# Exploring minibinder variants against a bacterial methylesterase

The target is a bacterial protein-glutamate methylesterase.

Target sequence: MSKIRVLSVDDSALMRQIMTEIINSHSDMEMVATAPDPLVARDLIKKFNPDVLTLDVEMPRMDGLDFLEKLMRLRPMPVVMSPR

Starting binder: MLSEKERLRLKRMLKAIREVLREYEEYIESLKKQGKLGPDTKVGVIIIPEGDNVEIYYYDSATDKYIKEYRKLQ

Backbone model:
Amino acid sequence: MSKIRVLSVDDSALMRQIMTEIINSHSDMEMVATAPDPLVARDLIKKFNPDVLTLDVEMPRMDGLDFLEKLMRLRPMPVVMSPR
Amino acid sequence: MLSEKERLRLKRMLKAIREVLREYEEYIESLKKQGKLGPDTKVGVIIIPEGDNVEIYYYDSATDKYIKEYRKLQ
């Protein structure tokens, strides 16, 4: 069974590092990329074609809800939201 | 370094990812068999963890509609 390929979007470099460590500590998952914002995320999603996104919505800089709506219309995929 | 509470919260989130993704494929196939989704429709899913529960939205791109489900993590 192939690993679940994860991409995380979070504007905190510390959180991106922590998420990478946690995800890679599980043998059935791997972090294929992390993105600091929706623009970078869109490019990395095309490049890596991940199985799931984790999204930490922070207003207004990330504009994560607008990104999520556009993603679902253009390239529907599983997304896990971080509360806050 | 994350606190113990924050680390536990992240582990619960990862458990939710694993469980919902496993069931996601089965649920989508079930909806297709019921005629609720087209056989070739691509479906997105939004997962919102809430403690021991998850709120799940299945998005059907062909109809632009969401199906809401609320379930307990095992």

All structures and binding outcomes here are inferred by computation rather than measured.

## Trial 1: S61D

S61D is expected to hurt binding relative to the starting binder, which serves as the parent sequence until a variant outranks it. In a binder loop, serine only grazes target M72 and P76. Aspartate settles against P76, while binder I46 loses target L68. A charge may be unwelcome beside this nonpolar patch.

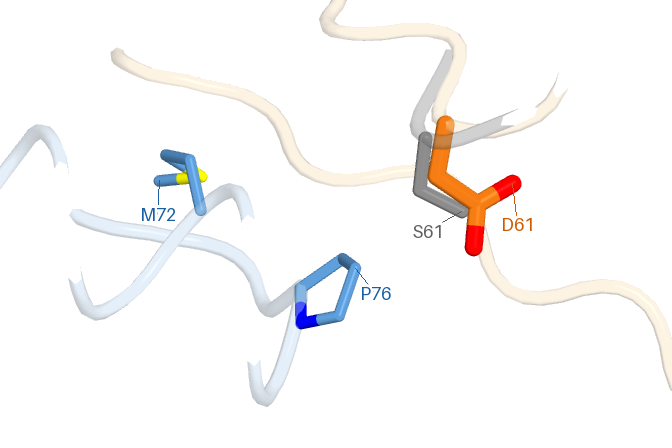
S61D, with the old side chain in gray, the new one in orange, and target M72 and P76 in blue. Each close-up shows one of several predicted models, with close polar atoms joined by dashes; the text follows the consensus of the predictions, so the two can differ.

## Trial 2: R18Q

R18Q is predicted to be tolerated, and the parent sequence stays. On the binder's helix, glutamine gives up arginine's salt bridge to target D28 but still lies against target M29. The charge pair apparently contributes little.

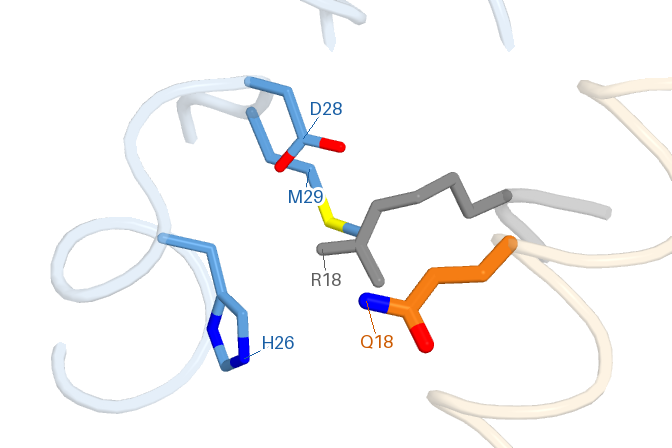
R18Q beside target H26, D28 and M29.

## Trial 3: I17L/I46V

Together, I17L/I46V leave predicted binding about the same. Leucine on the helix keeps target V52 and V80 but loses M29. Valine on the binder's first strand keeps target L68 and M81 but loses M72. Both remain hydrophobic, which may be enough.

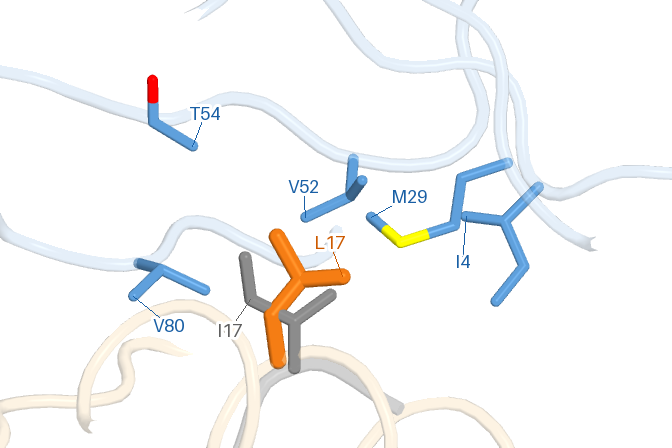
I17L among target I4, M29, V52, T54 and V80.

## Trial 4: I46S

The I46S swap is predicted to be damaging. Isoleucine nestles among target L68, M72 and M81, whereas serine only skims the surface. Since valine is tolerated here, the likely problem is that a small polar side chain leaves this greasy patch poorly covered.

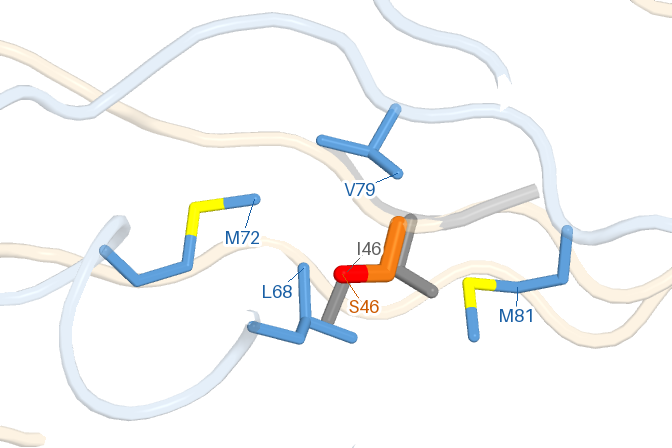
I46S with target L68, M72, V79 and M81.

## Trial 5: L21D

L21D is expected to make little difference. This helix leucine touches target I4, V52 and P78, and aspartate retains only I4. New contacts nearby, binder A16 with target V80 and binder I17 with target T54, may compensate.

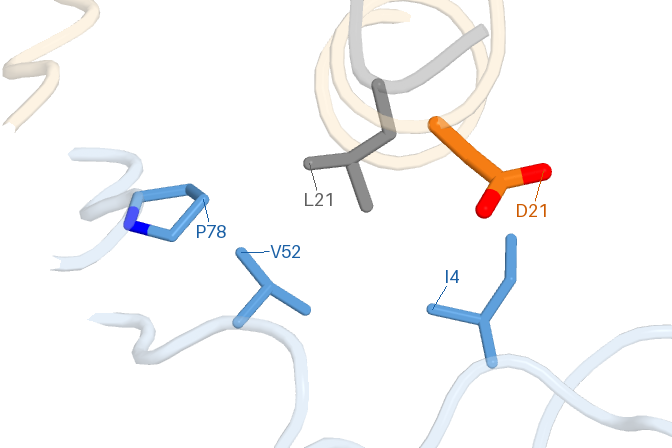
L21D near target I4, V52 and P78.

## Trial 6: G44M

G44M is predicted to diminish binding. Glycine, on the first strand, hardly meets the target, while methionine reaches its L71, M72, P76 and V79. However, binder V45 loses its backbone hydrogen bond to target M77, and binder I46 loses target L68 and M72. The added bulk probably pries the paired binder and target strands apart.

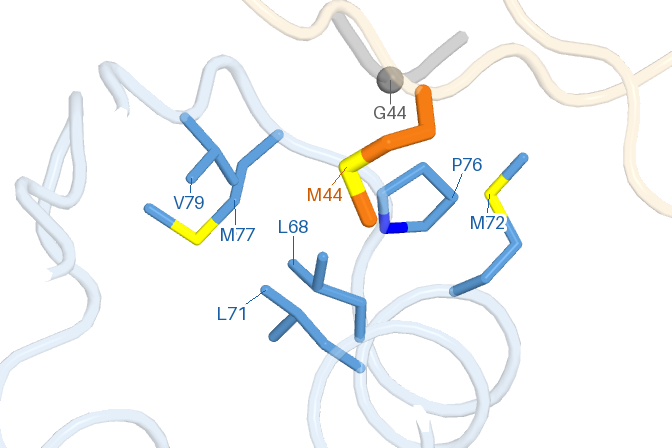
G44M amid target L68, L71, M72, P76, M77 and V79.

## Trial 7: Y59F

The prediction for Y59F is neutral. On the binder's second strand, tyrosine rests against target M72 and R73, and phenylalanine keeps only M72. With the aromatic ring in place, the hydroxyl seems dispensable.

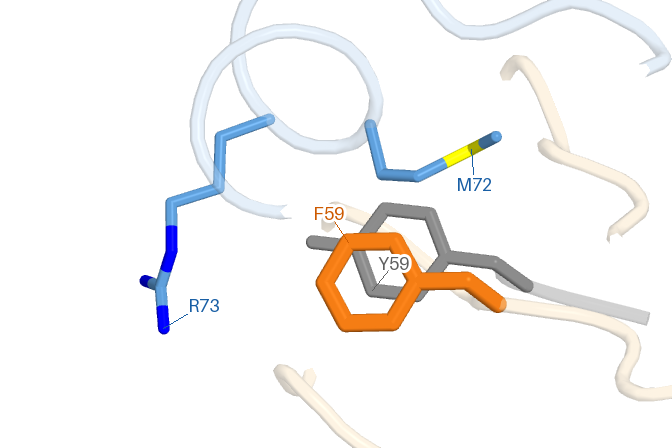
Y59F beside target M72 and R73.

## Trial 8: L21S/I46V

L21S/I46V is predicted to be tolerated. Serine on the helix keeps target I4 but drops V52 and P78, and valine on the strand again holds target L68 and M81 without M72. As with aspartate, position 21 appears not to need a large hydrophobic group.

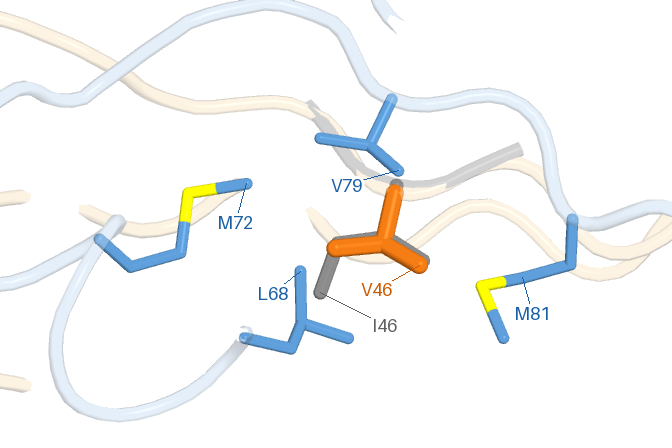
I46V with target L68, M72, V79 and M81.

## Trial 9: I46M/Y66I

Combining I46M and Y66I is expected to hurt. Methionine keeps target M81 but loses L68 and M72. On the third strand, position 66 gives up a faint contact with target M72, and binder Y59 also loses target R73. A flexible methionine may fit less well than a branched side chain, though neither swap is tested alone.

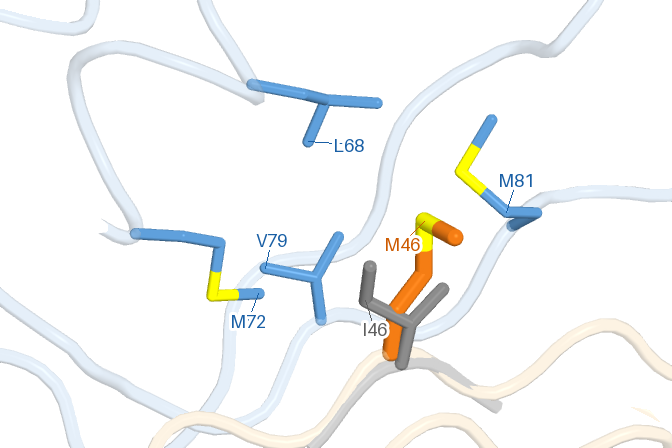
I46M among target L68, M72, V79 and M81.

## Trial 10: L10F/V43M

Little change in binding is predicted for L10F/V43M. Phenylalanine on the helix adds target M15 and I18 to leucine's partners, M19 and I22. Position 43, on the first strand, only brushes the target before and after. Touching more of the target does not necessarily improve a design.

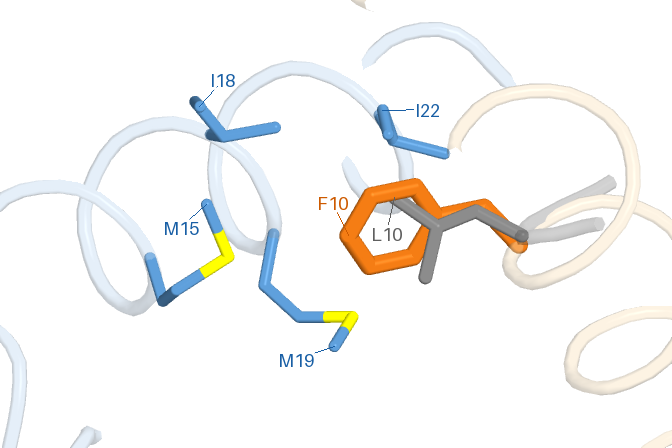
L10F against target M15, I18, M19 and I22.

## Trial 11: M13S/I48L

M13S/I48L is predicted to diminish binding. The helix methionine spans target M19 and V80, while serine scarcely reaches V80. On the first strand, leucine touches target M81 just as isoleucine does. Lost nonpolar contact at position 13 is a plausible cause, but the pair leaves that unsettled.

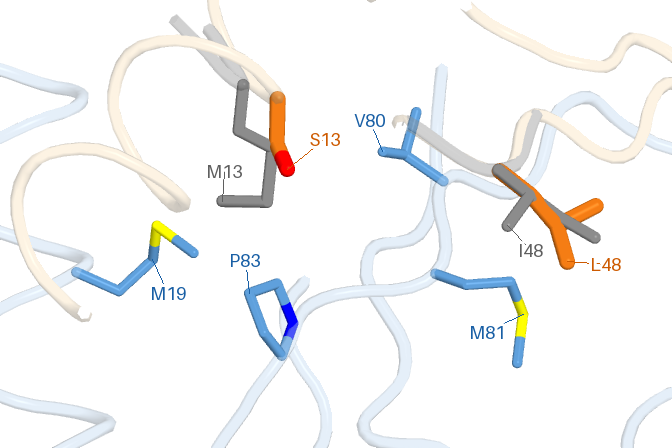
M13S/I48L with target M19, V80, M81 and P83.

## Trial 12: I17R/D64Y

I17R/D64Y is predicted to be severely damaging. In the parent sequence, I17 sits against target M29, V52 and V80, and D64 on the third strand forms a salt bridge with target R73. The variant cannot be placed reliably on the target, so its contacts are unknown. Burying a charge, breaking the salt bridge, or both could be responsible.

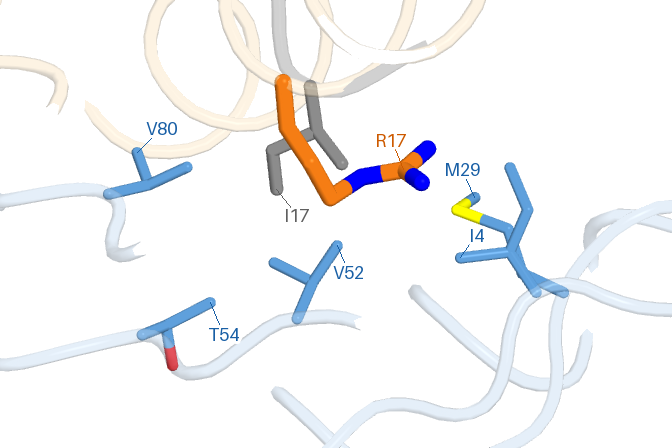
I17R with target I4, M29, V52, T54 and V80.

## Trial 13: V45F

V45F is expected to hurt binding. This first-strand position keeps its backbone hydrogen bonds to target M77 and V79, and the ring adds contact with target P78. The contacts do not explain the decline.

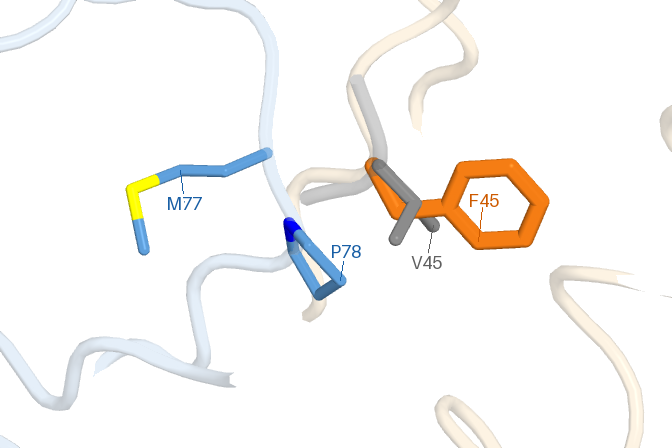
V45F beside target M77 and P78.

## Trial 14: L10M/Y66S

L10M/Y66S is predicted to be tolerated, leaving the starting binder as the parent sequence. Methionine takes over leucine's nonpolar contacts with target M19 and I22. Serine loses tyrosine's glancing contact with target M72, and binder Y59 loses target R73. Those losses also occur with I46M/Y66I, hinting that position 46 is the trouble in that pair.

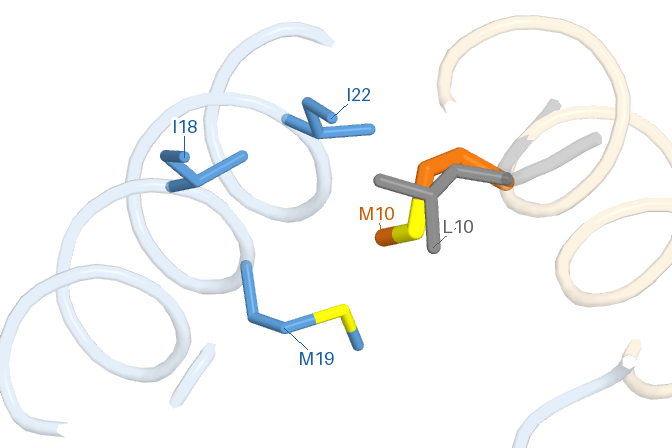
L10M near target I18, M19 and I22.

## Trial 15: I47K

I47K is predicted to boost binding greatly, and the variant becomes the parent sequence. On the first strand, lysine keeps the backbone hydrogen bonds to target V79 and M81 but loses isoleucine's contact with V80. The helix contacts shift: binder A16 meets target V80, and binder I17 trades V80 for target V6. These changes offer no clear explanation for so large a gain.

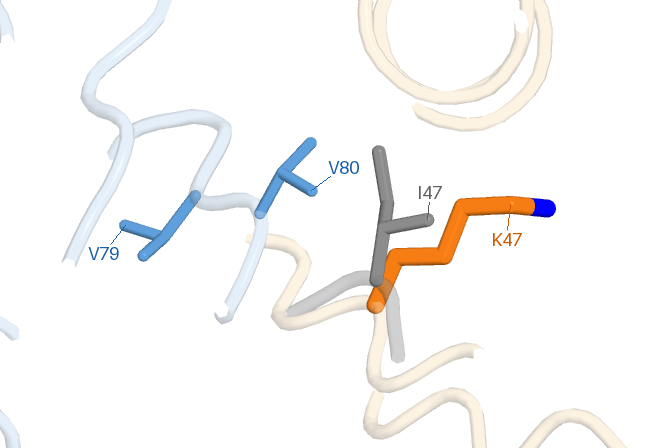
I47K beside target V79 and V80.

## Trial 16: Y59L

Y59L is expected to hurt badly and is not kept. In this parent sequence, the tyrosine leans on target M72 and P76, whereas leucine makes no lasting contact. Given the earlier tolerance of phenylalanine, the site probably needs the reach and flat face of an aromatic ring.

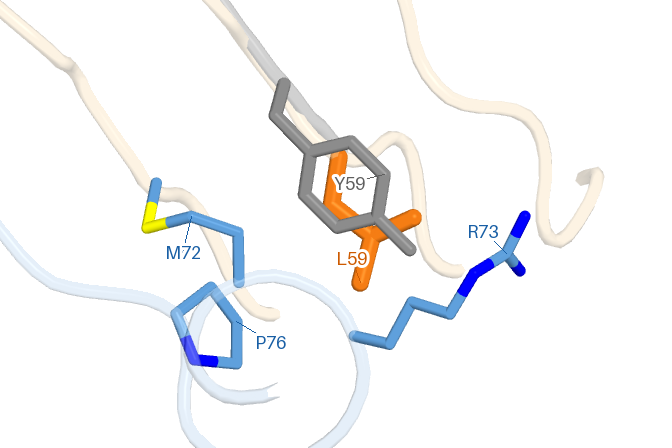
Y59L with target M72, R73 and P76.

## Trial 17: R9W/K47I

R9W/K47I is predicted to be advantageous, and both swaps enter the parent sequence. On the helix, arginine forms a salt bridge with target D56, hydrogen-bonds to S82, and touches P83 and R84. Tryptophan gives up the salt bridge but keeps the S82 bond and the R84 contact. It also reaches target M15 and M19 and hydrogen-bonds to the backbone of P83. Its large ring, which carries a hydrogen-bond donor, seems suited to this partly greasy, partly polar site.

K47I restores the original strand residue with its backbone bonds intact. Tryptophan is not tested alongside lysine, so the reversal's own effect here is unknown.

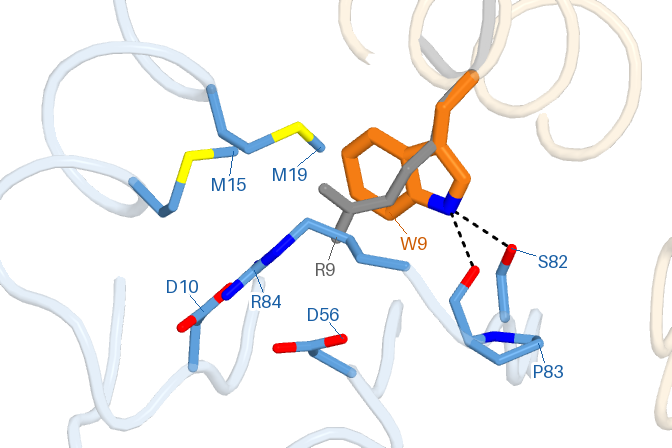
R9W among target M15, M19, D56, S82, P83 and R84.

## Trial 18: I17Y/P49V

I17Y/P49V is predicted to diminish binding sharply. Tyrosine keeps target M29 and V52 but exchanges V6 and T54 for V80, and binder L14 and A16 lose contacts too. On the first strand, valine replaces proline's contacts with target V80 and S82 with a backbone hydrogen bond to M81. The bulky tyrosine may displace the helix, although its effect is not isolated.

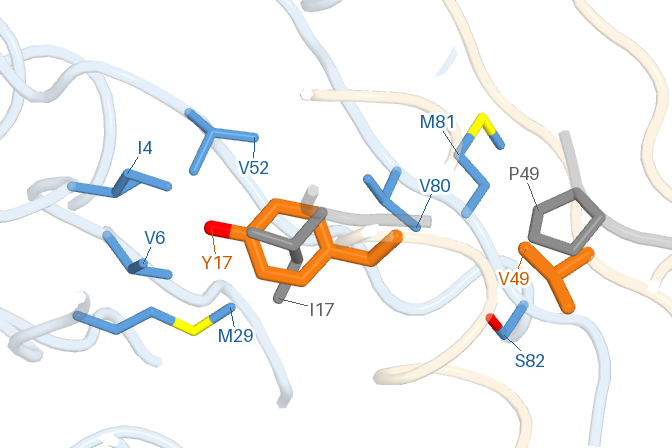
I17Y/P49V with target V6, M29, V52, V80, M81 and S82.

## Trial 19: I28K/P49I

I28K/P49I is expected to be neutral, so the parent sequence stands. Helix position 28 makes no sustained target contact with either residue. Isoleucine 49 loses proline's contacts but, like valine, has a backbone NH and hydrogen-bonds to target M81. Tolerance of this similar swap points toward tyrosine as the problem in the previous trial.

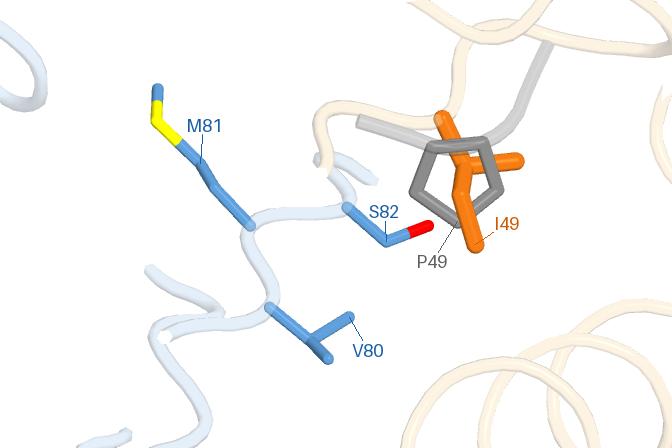
P49I beside target V80, M81 and S82.

## The final design

The highest-ranked variant comes from trial 17: MLSEKERLWLKRMLKAIREVLREYEEYIESLKKQGKLGPDTKVGVIIIPEGDNVEIYYYDSATDKYIKEYRKLQ

Because position 47 returns to isoleucine, it differs from the starting binder only by R9W. That swap alone is therefore predicted to boost binding greatly over the start, and the interface is modelled with confidence.

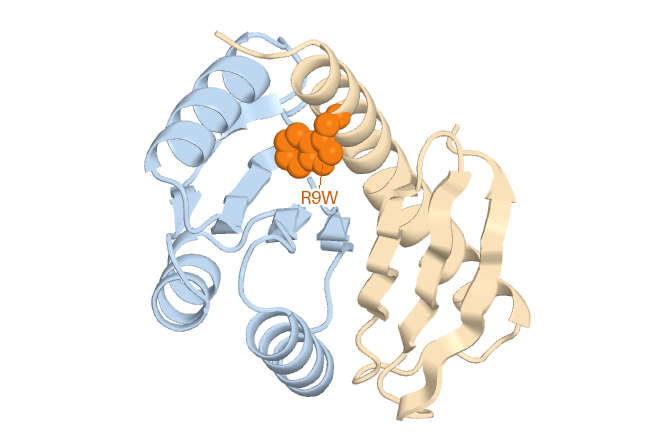
The final complex, with the target in pale blue, the binder in pale orange and the R9W side chain as orange spheres.

## What this target wants from a binder

The predictions favor a strand that pairs with the target's backbone, beside a helix that covers its hydrophobic face. On the strand, binder positions 45 and 47 hydrogen-bond to target M77, V79 and M81. Glycine is preferred to methionine at 44, and valine to phenylalanine at 45. Position 46 does best with a branched hydrophobic residue, isoleucine or valine. Position 47 need not be hydrophobic, since lysine is strongly favored there when position 9 is arginine.

On the binder's helix, the predictions favor tryptophan at 9, linking target M15 and M19 with S82 through R84, and isoleucine or leucine at 17. Methionine at 13 is probably worth keeping, while 10 accepts several hydrophobic residues. On the second strand, 59 calls for an aromatic ring. Binder positions 18, 21 and 28 look more forgiving.

The changes to avoid are serine at 46, leucine at 59, aspartate at 61 and extra bulk at 44 or 45. Paired swaps also argue, less directly, against arginine or tyrosine at 17, serine at 13 and methionine at 46.